# Substitutions in a nanobody designed against a Polynucleobacter lipoprotein

Target, major membrane immunogen from Polynucleobacter (possibly a single domain): MNKYTILIMLFSTCLIAACSKSDNTKLSAEKSLELSKKCSDQSIIAFKQLGFKVGTTDFYENHYNNKLNKCFILIQSPIATASANKQLIDAFELKSYAYWEVRFDNKKLENAFQVCEITIPNEPKKLCKSADDFDKFVSAYMNE

Starting nanobody: EVQLVESGGGLVQAGGSLRLSCVASGITISNSTLAWYRQPPGNERDWVATIQKNNPTYADSVKGRFTVSRDNAKNTLYLQMNSLEPEDTATYYCWDFNRNIWGQGTLVTVSS

Structure prediction before any mutation:
Amino acid sequence: MNKYTILIMLFSTCLIAACSKSDNTKLSAEKSLELSKKCSDQSIIAFKQLGFKVGTTDFYENHYNNKLNKCFILIQSPIATASANKQLIDAFELKSYAYWEVRFDNKKLENAFQVCEITIPNEPKKLCKSADDFDKFVSAYMNE
Amino acid sequence: EVQLVESGGGLVQAGGSLRLSCVASGITISNSTLAWYRQPPGNERDWVATIQKNNPTYADSVKGRFTVSRDNAKNTLYLQMNSLEPEDTATYYCWDFNRNIWGQGTLVTVSS
């Protein structure tokens, strides 16, 4: 091989490095899409495993959190005879990260009682103060 | 301050119609899950209808007769009540699930 062939291979190495960066970006985007699809599929399974039914007033949102490499499901139960709740759960491990509930006195609206808990695994349980505090906490997990 | 205010209640004959309104102030309800509840005199509060985004759901007792909707431009939740029955007599409350905020209620009386 002559000097021109070696020089072409060196320029090809730079082009390959640029292509490798582009291929790595495409592979990263494909991996991210794959993880999001797996999270979506698992979220349906988790929803049912936790005793919820599709097509009722209970609903969920899912999100794959790239920073934590975890699939989260936010389950919302706005219709309960005596209570309503929101739950942030790791969809694979079924571990609760946060829980908010209001319990009604069905005869006296003003007697509602709230529970708001932050339950990150391997951390001490903490209390939050309101539905707004719950939503702010959850936003970090559901939006990245 | 944040408020939900119901209106449109009143006395109506059986078979009649009413439209309830719930006007929100101090918050924007466009992204909220909103519901109507009712409390018949001397009885427990019952769920009536919920709207999540554009997805309404109804209690079996009101399906086909009641319609929940919202007007985001007016920051208002509605309950259209048709074919009213005496059993629909109650105080009707709106509720913002996301913020756990209730209205004061509006009385609906359905007479024979």

The site spans target strands carrying Phe59, Gln76, Ala84, Lys86 and Trp100, loops around Thr57, Pro78 and Phe104, and a helix bearing Asp132. Numbering runs sequentially along each chain, without an antibody scheme.

All structures and binding effects here are computational estimates that experiments would have to confirm. Each mutant is compared with the parent sequence, the best design up to that point. Substitutions always refer to the nanobody.

## T33W, F97I and R99W

Q: Thr33 in CDR1 rests on target Pro78. In CDR3, Phe97 lies against target Gln76 to Pro78, Ala84 to Lys86 and Trp100, while Arg99 grazes Ala131 and Asp132. What happens when all three change?

A: The combination is predicted to be very harmful, and no reliable binding mode emerges. Isoleucine may cover Phe97's broad patch poorly, but either new tryptophan could also be responsible.

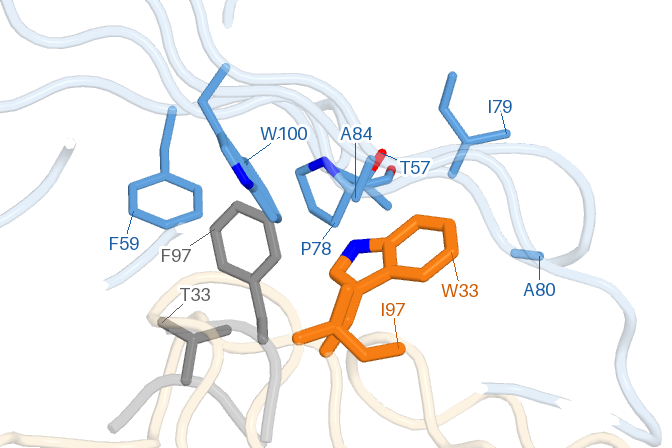
F97I and T33W near target Phe59, Pro78, Ala84 and Trp100, with old side chains gray, new ones orange and target residues blue. In every panel, a dashed line is a polar contact in that particular model; the text follows the consensus of the predictions, so the two can differ.

## F97R and N100S

Q: Phe97 and its CDR3 neighbour Asn100 both touch target Trp100, and Asn100 also meets Val102. How do arginine and serine compare?

A: This mutant is far inferior by the score, and its placement is uncertain. Arginine might bring positive charge too near target Lys86, and serine offers less packing surface.

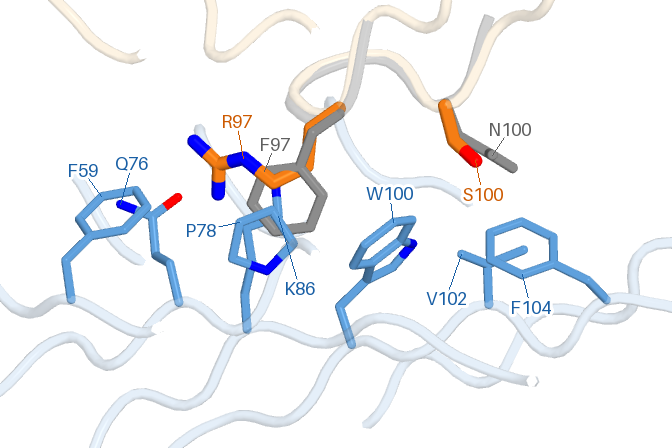
F97R and N100S, laid onto the parent's pose, near target Lys86, Trp100 and Val102.

## Q52M

Q: Gln52 in CDR2 leans on target Phe59. What does a nonpolar methionine do here?

A: It is probably inferior by the score, and the model cannot dock it convincingly. The position may prefer a polar amide, although the contacts give no clear explanation.

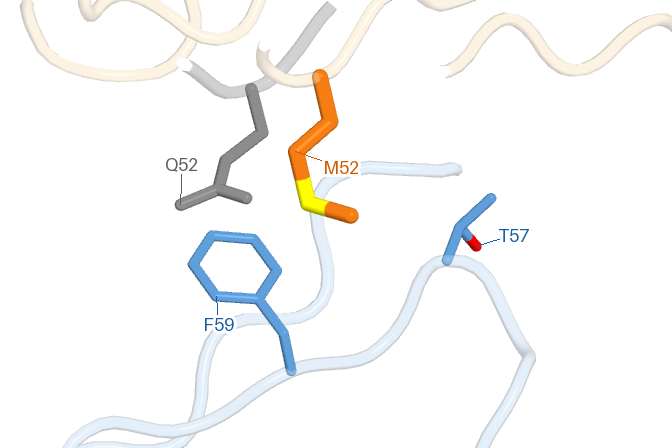
Q52M beside target Thr57 and Phe59.

## F97Y and N98R

Q: Phe97 packs against target Ala84 and Trp100, among others, and Asn98 hydrogen-bonds through its backbone to target Lys86. What follows from tyrosine and arginine?

A: The pair is predicted to be strongly harmful, leaving no trustworthy pose. Tyrosine keeps the ring but adds a hydroxyl that may be hard to accommodate. Arginine's charge is an equally plausible cause.

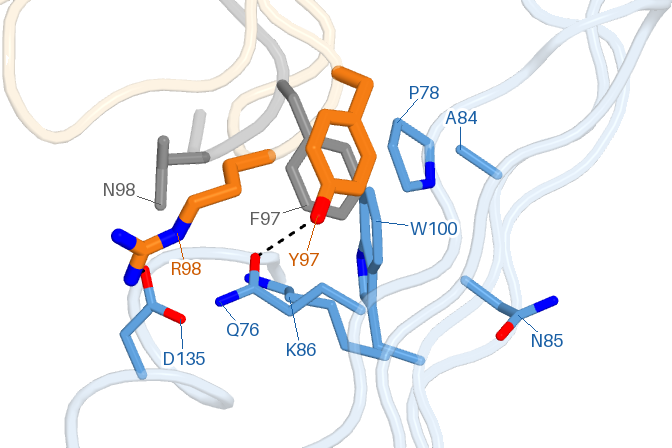
F97Y and N98R near target Gln76, Lys86 and Trp100.

## T33L, T57D and F97I

Q: Thr33 touches target Pro78, CDR2's Thr57 meets the target's own Thr57, and Phe97 reaches target Trp100. How does this trio of replacements fare?

A: By the score it is far inferior, with no dependable complex. Losing the Phe97 ring is again a suspect, alongside extra bulk at 33 and a new charge at 57.

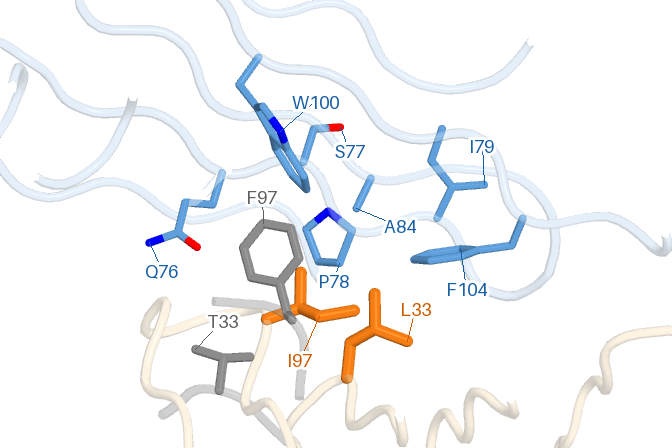
F97I and T33L near target Pro78, Ala84 and Trp100.

## T50S and N98L

Q: Thr50 in CDR2 contacts target Ile79, and Asn98's backbone bonds to target Lys86. What is the effect of serine and leucine?

A: Together they are predicted to be very harmful, and the binding mode is unresolved. Serine removes a methyl group that may pack against Ile79, while leucine puts a greasy side chain in polar surroundings. Either could matter.

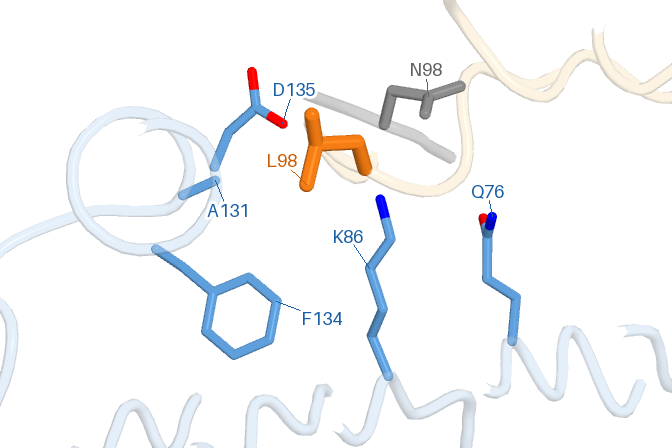
N98L near target Gln76, Lys86 and Asp135.

## T33V

Q: Thr33 sits against target Pro78. What happens when valine swaps its hydroxyl for a methyl group?

A: The substitution is predicted to be harmless, with about the same result as the parent sequence, which is retained. Val33 keeps Pro78 and also touches target Phe59. The similar shape seems sufficient, and the hydroxyl dispensable.

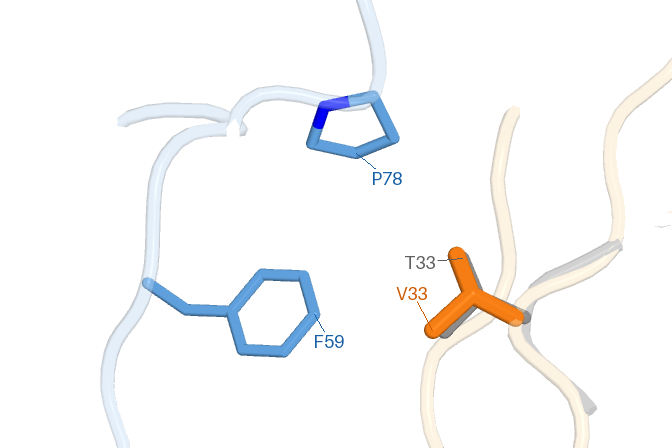
T33V beside target Phe59 and Pro78.

## N98R

Q: Asn98 uses its backbone to bond with target Lys86. How does arginine perform there on its own?

A: It is far inferior by the score and yields no credible pose. Arginine has the same backbone, so its bulk or repulsion from Lys86 is the likely problem. The earlier F97Y and N98R mutant therefore says little about tyrosine.

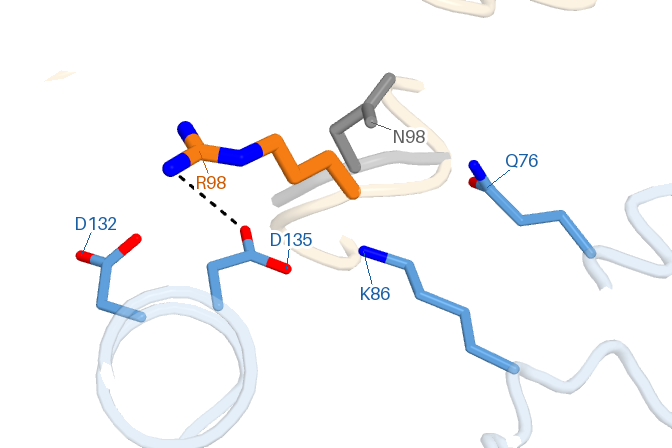
N98R near target Gln76, Lys86, Asp132 and Asp135.

## T50V and F97L

Q: Thr50 meets target Ile79, and Phe97 spans the patch from target Pro78 to Trp100. How do two aliphatic replacements compare?

A: The mutant is predicted to be harmful, and its orientation is doubtful. Leucine is hydrophobic but lacks a flat ring, which may matter here. Valine's share is unknown.

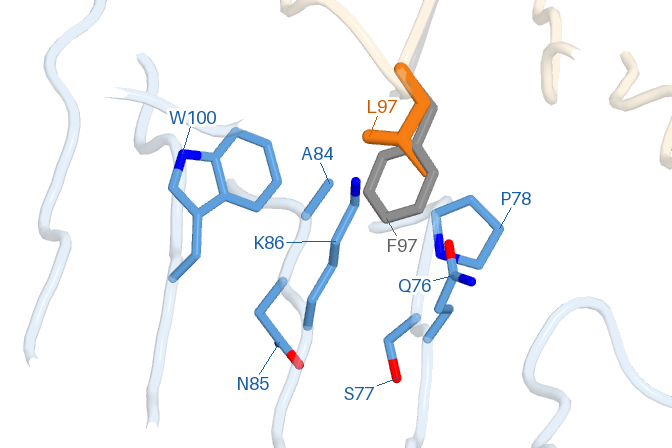
F97L among target Gln76, Pro78, Ala84 and Trp100.

## F97W, N98K and N100Q

Q: Phe97 and Asn100 adjoin target Trp100, and Asn98 bonds to target Lys86. What comes of enlarging all three?

A: The result is inferior by the score, without a well-defined complex. Tryptophan could crowd the site, and lysine could repel Lys86, but no substitution is isolated.

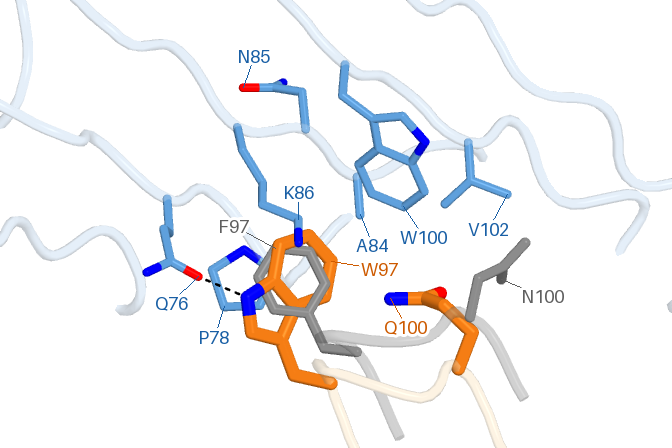
F97W and N100Q near target Ala84, Trp100 and Val102.

## T50M and Q52N

Q: Thr50 touches target Ile79, and Gln52 touches target Phe59. What if the first grows and the second shrinks?

A: This pair is predicted to be very helpful and becomes the parent sequence. Met50 reaches target Thr57 and Pro78 as well as Ile79. Asn52 keeps Phe59, while Phe97 loses target Ser77. Methionine plausibly fills space that threonine leaves empty, though the shorter amide may also contribute.

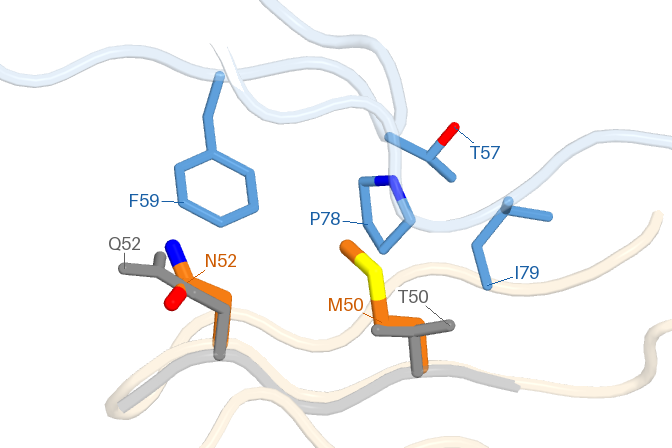
T50M and Q52N against target Thr57, Phe59, Pro78 and Ile79.

## W95A

Q: Trp95 in CDR3 lies against target Ala84 and Phe104. What does trimming it to alanine do?

A: Alanine is far inferior by the score, and the nanobody has no convincing placement. Removing the indole probably leaves a hydrophobic gap that a methyl group cannot fill.

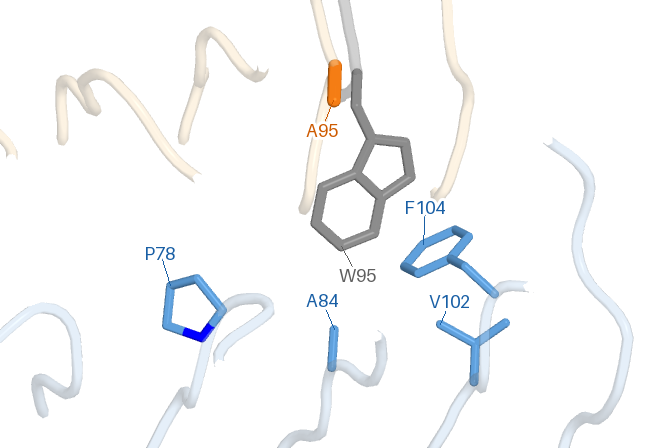
W95A near target Pro78, Ala84 and Phe104.

## R99K

Q: In the current parent sequence, Arg99 forms a salt bridge with target Asp132. How does lysine compare?

A: Lysine is superior by the score and is carried forward. The salt bridge persists, and Phe97 regains target Ser77. A slimmer side chain may let CDR3 settle better, since the charge is unchanged.

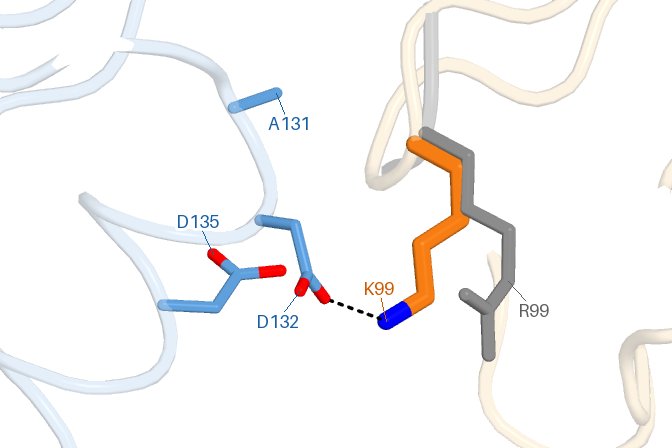
R99K near target Ala131, Asp132 and Asp135.

## T57F, N98Q and K99L

Q: Nanobody Thr57 contacts target Thr57, Asn98 bonds to target Lys86, and Lys99 pairs with target Asp132. What is the net effect of replacing them?

A: The set is predicted to be helpful, and all three enter the parent sequence. Phe57 covers target Thr56 and Thr57. Gln98 keeps the backbone bond and adds a hydrogen bond to target Gln76, probably through its longer reach. Leu99 merely packs against Asp132, so the salt bridge appears dispensable in this combination. The credit cannot be divided.

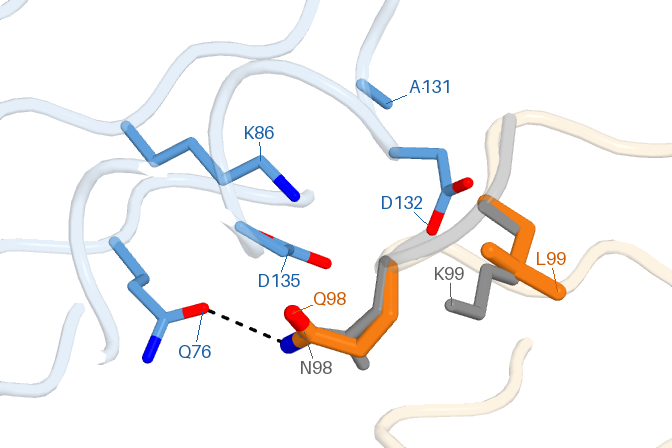
N98Q and K99L near target Gln76, Lys86 and Asp132.

## M50T and Q98N

Q: Met50 touches target Thr57, Pro78 and Ile79, and Gln98 bonds to target Gln76 and Lys86. What happens when both revert?

A: The reversion is far inferior by the score. Thr50 retains only Ile79, and Asn98 only the Lys86 bond. Nanobody Thr33, Tyr37 and Trp95 also lose target Phe59, Ile79 and Pro78, respectively. One or both longer side chains evidently help seat the wider interface.

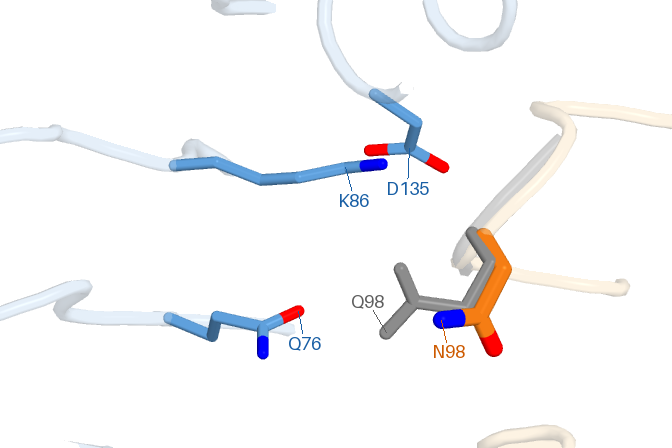
Q98N near target Gln76, Lys86 and Asp135.

## F57L, F97V and N100L

Q: Phe57 covers target Thr56 and Thr57, Phe97 lies between target Pro78 and Trp100, and Asn100 meets target Trp100 and Val102. How does an all-aliphatic set fare?

A: It is predicted to be severely harmful, and no reliable arrangement is found. Losing two rings probably sacrifices packing, although Leu100 may share the blame.

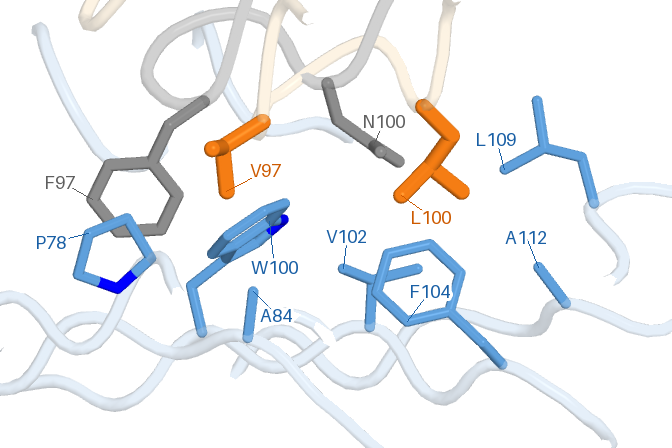
F97V and N100L near target Pro78, Ala84, Trp100 and Val102.

## What the target wants from a binder

The best design carries T50M, Q52N, T57F, N98Q and R99L. It is far superior to the start by the score, and its interface is modelled with confidence.

Its sequence: EVQLVESGGGLVQAGGSLRLSCVASGITISNSTLAWYRQPPGNERDWVAMINKNNPFYADSVKGRFTVSRDNAKNTLYLQMNSLEPEDTATYYCWDFQLNIWGQGTLVTVSS

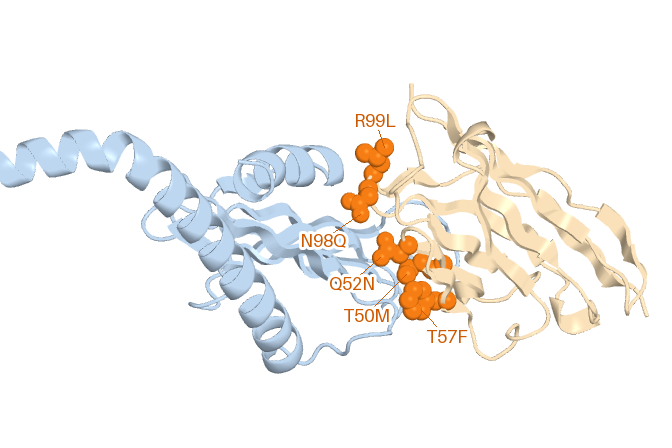
The whole final complex, with the target pale blue, the nanobody pale orange and side chains that differ from the start as orange spheres.

The predictions favor aromatic packing from CDR3: Trp95 against target Pro78, Ala84 and Phe104, and Phe97 across the patch beside target Trp100. Every mutant lacking Phe97 fares worse, though each carries other substitutions too.

They also favor a long hydrophobic residue at nanobody position 50 over target Pro78 and Ile79, and a neutral amide at 98 that reaches target Gln76. Asn52 and Phe57 belong to favorable combinations. Position 33 accepts threonine or valine, and 99 need not be charged. Asn100 and the framework contacts, including Arg45, Trp47, Tyr93 and Trp102, remain in place, but their individual importance is untested.

The clearest things to avoid, by prediction, are alanine at 95 and arginine at 98 beside target Lys86. Replacing Phe97 looks risky, and methionine at 52 is probably unfavorable.